Student: The target is an aldo/keto reductase from Paenibacillus.

Target sequence: MYKIKTGEEFEGAIHEAIRAGYRHFDTAKIYGSEEALGREIQKSGIPREQLFITSKVWTTGFGYEATKRAFEQTCKKLKVAYLDMYLIHFAGPHYLEAWRAMEELYSEGKIKVIGVANFEIDHREHIRKLFIK

Starting minibinder: MSFKEVKERFIEIVKDYADSYSVEEEEDSLRIVFEHNGRSYTLELENVKLEDLPEPVVIGELIADNGRAVMKMMRIGGKHHKLILETMLSELQ

Predicted structure:
């Protein structure tokens, strides 16, 4: 797994990671590196199905409609039609609405794995109530 | 792929990370308590049927001994179980 930590200055590092055989890339909206990753994976010519791409929605993208728009922007920057994994980066206002949008995208096949990162146990219990009936 | 096979896959993966582990298994759930890098983790898997999907899903949770937890929802037929567990471990560090 190659984790992309910050901005466009890492485009050369992404190139070298691809050359070294990395196929799993972990990024996020807030890192500012989605466009750089998108350019490098497109240049590589690697078939999309051989890549595992993870991104994360930031708190400014929470809300049912906002999260759907954030997903579309992320896919546009990455130049992909789907994500392998999409995560709620932090718990914050409207994260349950963000989760509802992610469940819809998951059921449509646009995200293969959905989840949360950096959550506390009480936020986890709220998400469980929405999933487990 | 069956949920039984998913459980077997995750048990094999945890064996690669664990200094010690214990497994509690039921038909639609799995719990593995394991030690890794000086910390205790609990991995819980559940097989859940959603109304709008033709197949059940797997809900996986990883809980660290400090109370932090992460959760992923994946399809039974998914193939990236090791990457998913690695991601969960990385998120709890």
């Amino acid at each position: 797994m190659y984790k992309i930590k910050t901005g466009e200055e890492f485009e050369g590092a992404i190139h070298e990671a691809i050359r070294a055989g990395y196929r799993h890339f972990d990024t996020a909206k807030i890192y500012g590196s989605e466009e750089a990753l998108g350019r490098e994976i497109q240049k590589s010519g690697i078939p999309r199905e051989q890549l595992f791409i993870t991104s994360k929605v930031w708190t400014t993208g929470f809300g049912y409609e906002a999260t759907k728009r954030a997903f579309e922007q992320t896919c546009k920057k990455l130049k992909v039609a789907y994500l392998d994994m999409y995560l709620i980066h932090f718990a914050g206002p409207h994260y349950l609405e963000a989760w509802r949008a992610m469940e819809e995208l998951y059921s449509e096949g646009k995200i293969k794995v959905i989840g949360v990162a950096n959550f506390e146990i009480d936020h986890r219990e709220h998400i469980r109530k929405l999933f487990i009936k | 792929m069956s949920f039984k096979e998913v459980k077997e896959r995750f048990i094999e993966i945890v064996k690669d990370y664990a200094d010690s582990y214990s497994v509690e298994e039921e038909e639609d759930s799995l719990r593995i308590v394991f030690e890794h890098n000086g910390r205790s983790y609990t991995l819980e898997l559940e097989n859940v049927k959603l109304e709008d999907l033709p197949e059940p899903v797997v809900i996986g949770e990883l809980i660290a001994d400090n109370g932090r937890a992460v959760m992923k929802m994946m399809r039974i037929g998914g193939k990236h179980h090791k990457l998913i567990l690695e991601t969960m471990l990385s998120e709890l560090q």

Tutor: All structures and outcomes here are a model's predictions, plausible but unverified by measurement.

Student: Should I expect the binder swap E91K to boost binding?

Tutor: No, expect a steep decline. E91, in the binder's second helix, rests against target A117. With lysine, the model cannot place the binder reliably, so a positive charge seems unwelcome here.

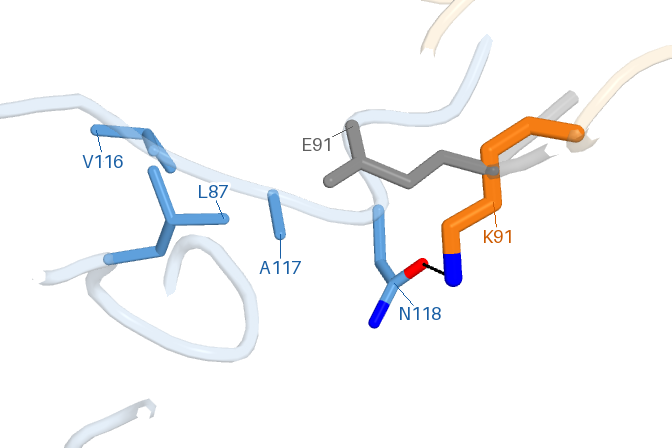
E91K near target A117 and N118, with the old side chain gray, the new one orange and target residues blue. Only one of the repeated predictions is pictured each time, with dashes for its possible hydrogen bonds; some don't hold up in repeat predictions, and the text doesn't count them.

Student: Verdict on S90Q?

Tutor: Predicted neutral. This helix serine hydrogen-bonds to target K3, while glutamine finds no lasting partner. That bond appears dispensable, and we keep the starting design.

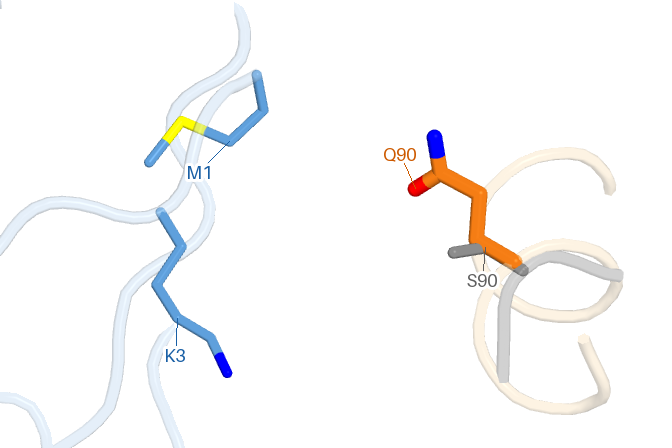
S90Q beside target M1 and K3.

Student: Does the A69M, M71R, R75K variant retain less affinity than the running best?

Tutor: Yes, it is predicted to retain less. All three lie in the binder's fifth strand. M69 gains contact with target F119 and I121, but R71 gives up packing against target V116 and I127 and brings positive charge near target R128. K75 loses arginine's bonds to the backbone of target I111 and K112. No one swap can be blamed.

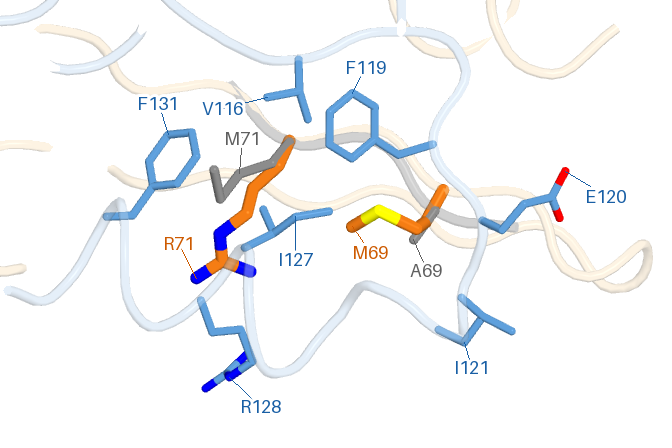
M71R and A69M near target F119, I127, R128 and F131.

Student: Is the effect of L50V on affinity positive, negative or null?

Tutor: Positive, the model predicts. This loop residue only grazes target F131, and valine grazes target E103 too, so the contacts don't explain the gain. L50V joins the running best.

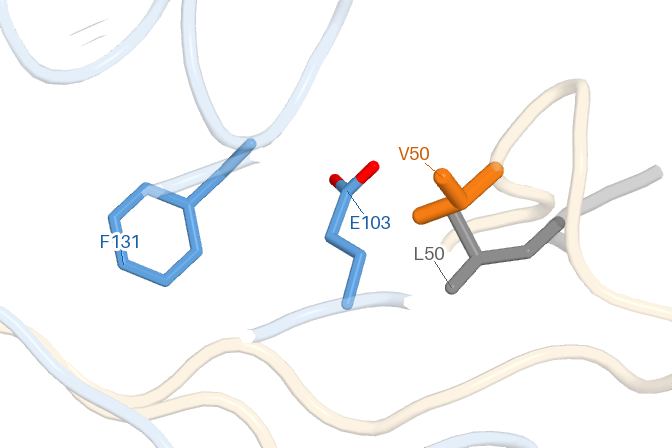
L50V beside target E103 and F131.

Student: By your best estimate, do R68N, A69G and L83N together strengthen, weaken or preserve binding?

Tutor: They weaken it greatly, by this estimate. N68 loses arginine's hydrogen bond to target N118, and G69 pairs with the backbone of target I121 instead of F119. N83, in the helix, still meets target H24 and F52. The binder shifts, suggesting its strand has slipped out of register.

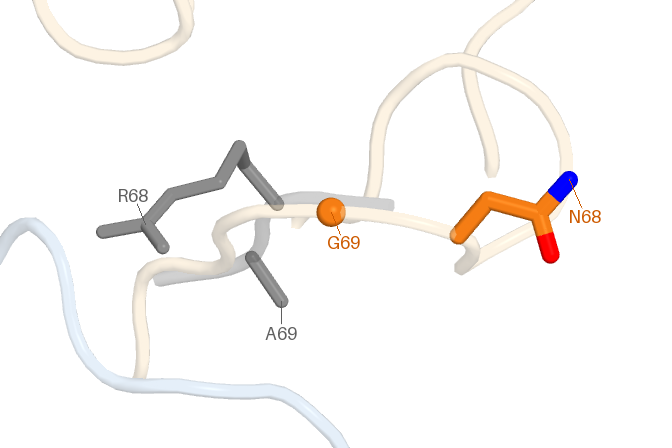
A69G and R68N, with the old binder laid onto the new pose.

Student: Should I expect D52Q, R68T and A69L to boost binding?

Tutor: No, expect a sharp drop. Loop residue 52 loses a faint contact with target K133, T68 lacks the bond to target N118, and L69 moves from target F119 to I121. Binder M71 trades its backbone partner, target V116, for F119, another apparent slip.

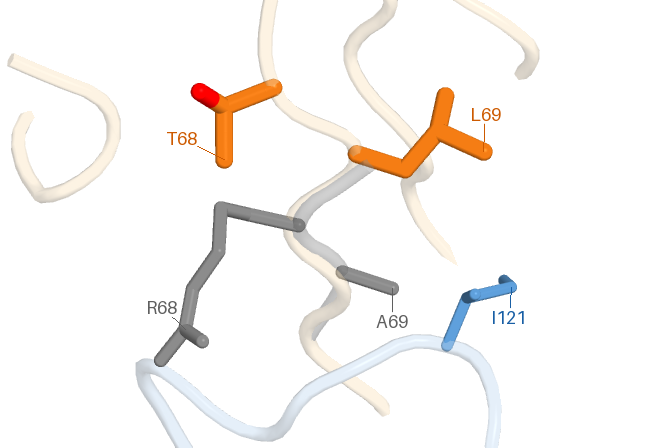
A69L and R68T with target I121, the old binder overlaid on the new pose.

Student: Verdict on E44R, V57I and I63V?

Tutor: Strongly detrimental, as modelled. In the third strand, E44's salt bridge to target R124 gives way to an arginine near target R128. In the fourth, I57 still touches target Y106, but the shorter V63 loses target I121. Repulsion and lost packing may both contribute.

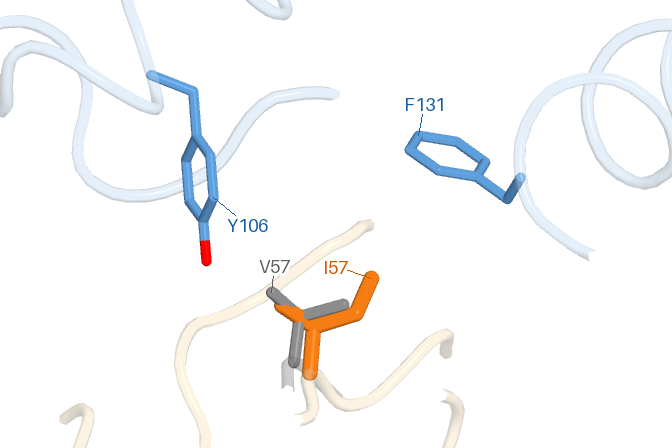
V57I beside target Y106 and F131.

Student: Does the M74K variant retain less affinity than the running best?

Tutor: Yes, far less is predicted. This fifth-strand methionine only brushes target Y106, K112 and V113. Lysine gains a salt bridge with target E103 and contact with target F131, but binder A69 loses its backbone bond to target F119. The new contacts seem to disrupt the existing fit.

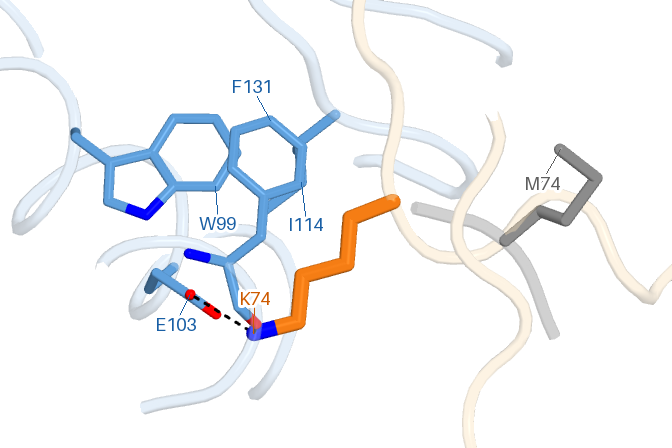
M74K near target E103, I114 and F131, the old binder overlaid on the new pose.

Student: Taking R68A, M71I and L83F together, is the effect positive, negative or null?

Tutor: Negative, by prediction. A68 cannot make arginine's bond to target N118, and I71 keeps target I127 and F131 but loses F119. F83 meets the same partners as leucine. Either loss could matter.

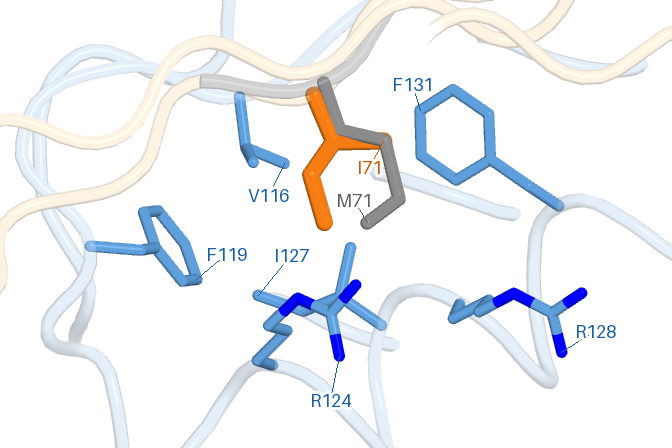
M71I among target F119, I127 and F131.

Student: What is your best estimate for M74L: stronger, weaker or preserved binding?

Tutor: Much weaker, by this estimate. Leucine only skims target W99, V113 and I114, and the binder shifts, taking its L53 and V57 off target Y106. Being hydrophobic is apparently not enough here.

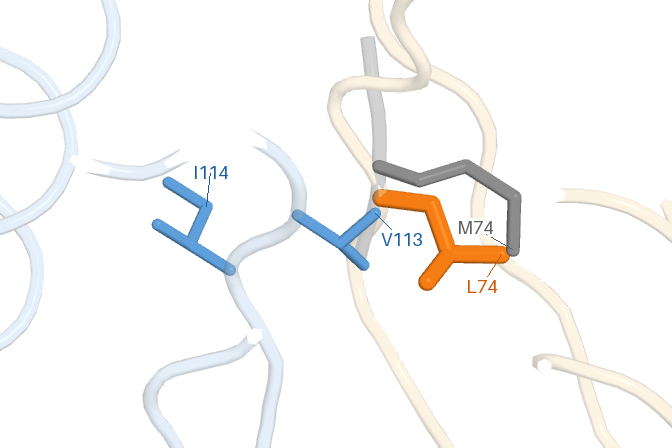
M74L near target V113 and I114, the old binder overlaid on the new pose.

Student: Should I expect G67R to boost binding?

Tutor: No, expect a large decline. G67, in the fifth strand, pairs with the backbone of target I121. Arginine bonds to target N118 instead, and the shifted pose brings binder R68 near the like-charged target R124. Glycine's small size or flexibility may permit the original pairing.

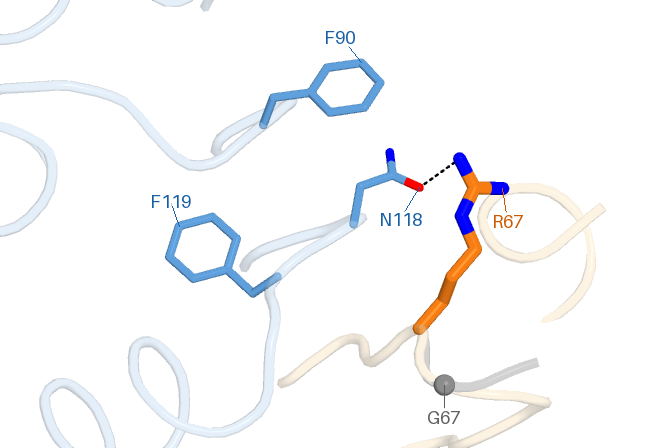
G67R near target N118 and F119, the old binder overlaid on the new pose.

Student: Verdict on L83I?

Tutor: Neutral in the model. Both side chains lie against target H24 and F52, so their branching seems unimportant. Leucine stays for now.

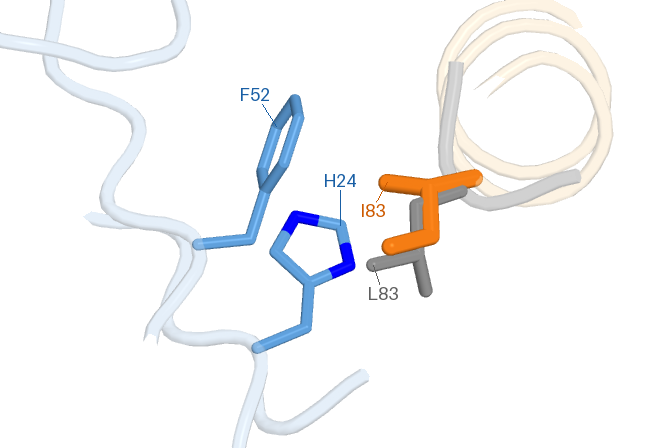
L83I beside target H24 and F52.

Student: Does the L92G variant retain less affinity than the running best?

Tutor: Yes, much less is expected. Neither residue holds a steady target contact, yet the binder shifts and loses some of its packing on target Y106. Glycine may loosen the end of the helix or remove internal support.

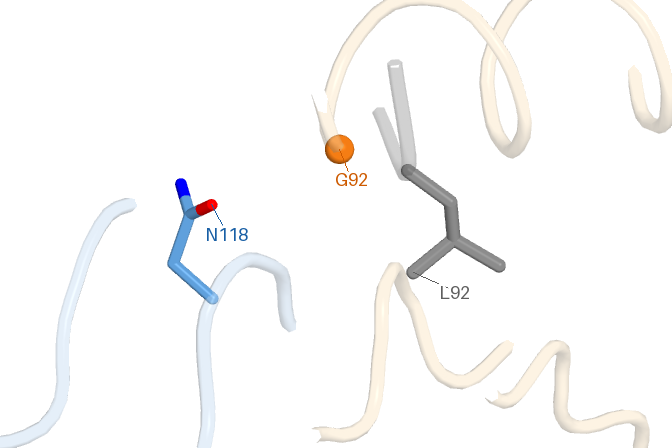
L92G near target N118.

Student: Is the effect of M74I positive, negative or null?

Tutor: The predicted effect is negative. Isoleucine packs more closely against target V113, but binder I84 loses target M85. With lysine and leucine also losing, methionine's flexible, uncharged chain may simply fit best.

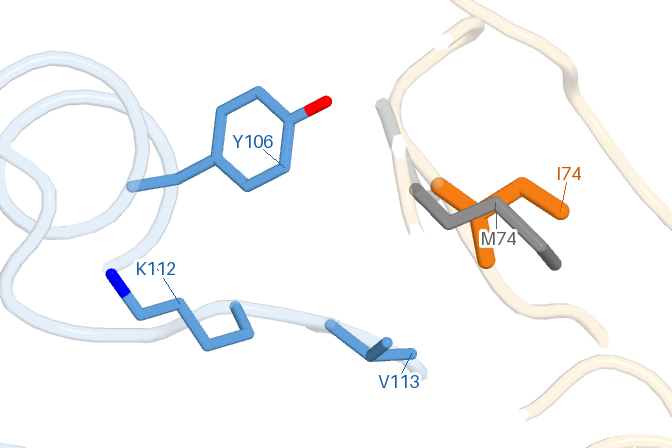
M74I beside target Y106, K112 and V113.

Student: Could you estimate whether A69L alone strengthens, weakens or preserves binding?

Tutor: It weakens it greatly, by this estimate. Leucine leaves target F119 for I121, and binder M71 again switches from target V116 to F119. This swap alone suffices for the modelled slip. Methionine bonded to target F119 in an earlier round, so shape may matter more than size.

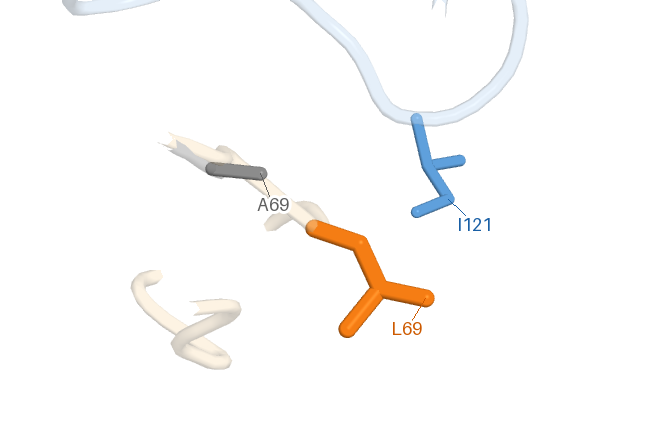
A69L with target I121, the old binder overlaid on the new pose.

Student: Should I expect V70T to boost binding?

Tutor: Yes, a boost is likely. This fifth-strand valine rests on target A117, whereas threonine hydrogen-bonds to the backbone of target V116. It probably helps by adding a hydroxyl while keeping a branched shape that suits strands. V70T is carried forward.

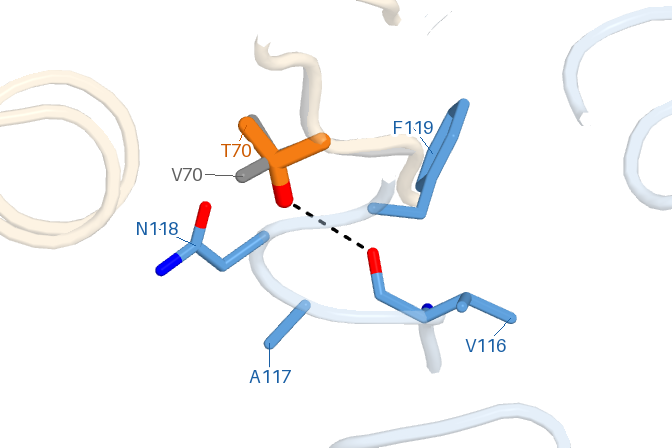
V70T beside target V116, A117 and N118.

Student: Verdict on E61L, K72I and L83E?

Tutor: Beneficial, as predicted, so all three join the running best. L61, in the fourth strand, still lies against target R124 but loses the salt bridge. I72 keeps target V113 while releasing M85 and L87, and E83 still meets target H24 and F52. Binder T70 now bonds to target N118 instead of V116. Isoleucine may suit its hydrophobic surroundings better than lysine, but no swap is isolated.

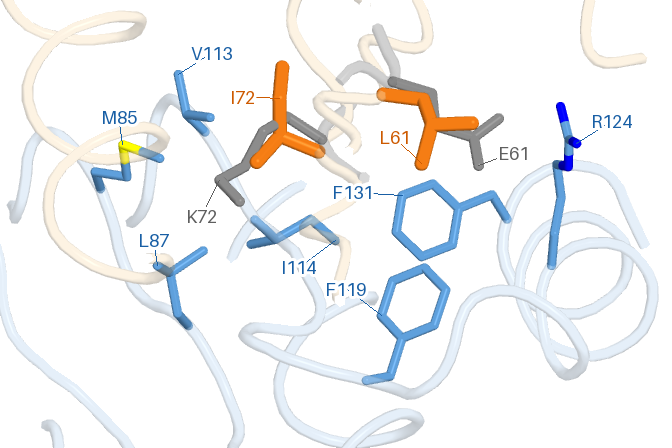
K72I and E61L with target M85, L87, V113 and R124.

Student: Does the E91M variant retain less affinity than the running best?

Tutor: No, about the same is predicted. E91 now forms a salt bridge with target K56 but also sits near the acidic target D26. Methionine removes both attraction and repulsion, perhaps evenly, while still packing against target K56, L87 and A117. Nearby K56 could also explain lysine's earlier poor showing. E91 stays.

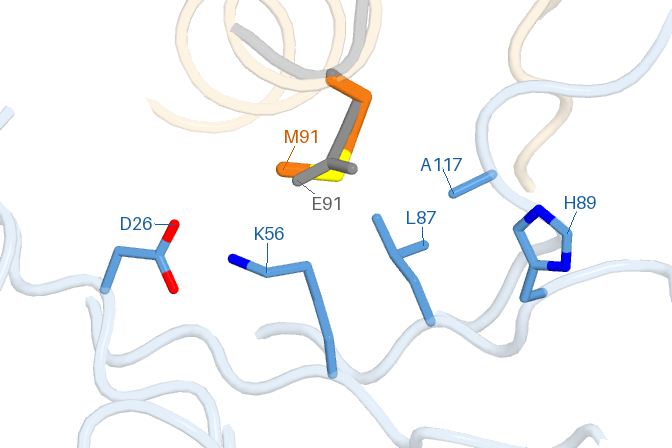
E91M among target D26, K56, L87 and A117.

Student: Which design is best overall, and what does this target want?

Tutor: The best carries L50V, E61L, V70T, K72I and L83E, and is predicted to bind far better than the start, with a confidently modelled interface.

Its sequence: MSFKEVKERFIEIVKDYADSYSVEEEEDSLRIVFEHNGRSYTLELENVKVEDLPEPVVIGLLIADNGRATMIMMRIGGKHHKEILETMLSELQ

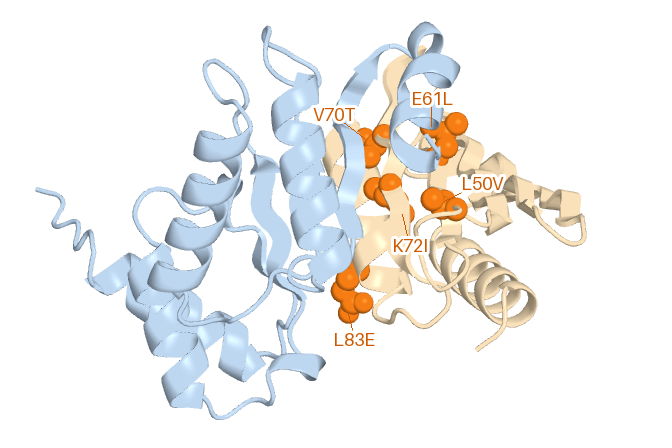
The final complex, with the target pale blue, the binder pale orange and the changed side chains as orange spheres.

Tutor: The predictions favor a binder strand held in register along target I114 to I121, through backbone bonds from G67, A69, M71 and M73. They favor glycine at 67, alanine at 69, threonine's hydroxyl at 70 and methionine at 74. Binder R68 reaches target N118 and E120, though its role is never isolated.

Around that strand, hydrophobic binder residues 53, 59, 71 and 73 cover target Y106, I127 and F131, while acidic E44 and E46 face target R124 and R128. Valine is preferred at 50, and 83 and 90 appear tolerant.

The predictions argue against positive charge near those target arginines or at binder position 91, against glycine at 92, and against any swap that adds a local contact while pulling the strand out of register.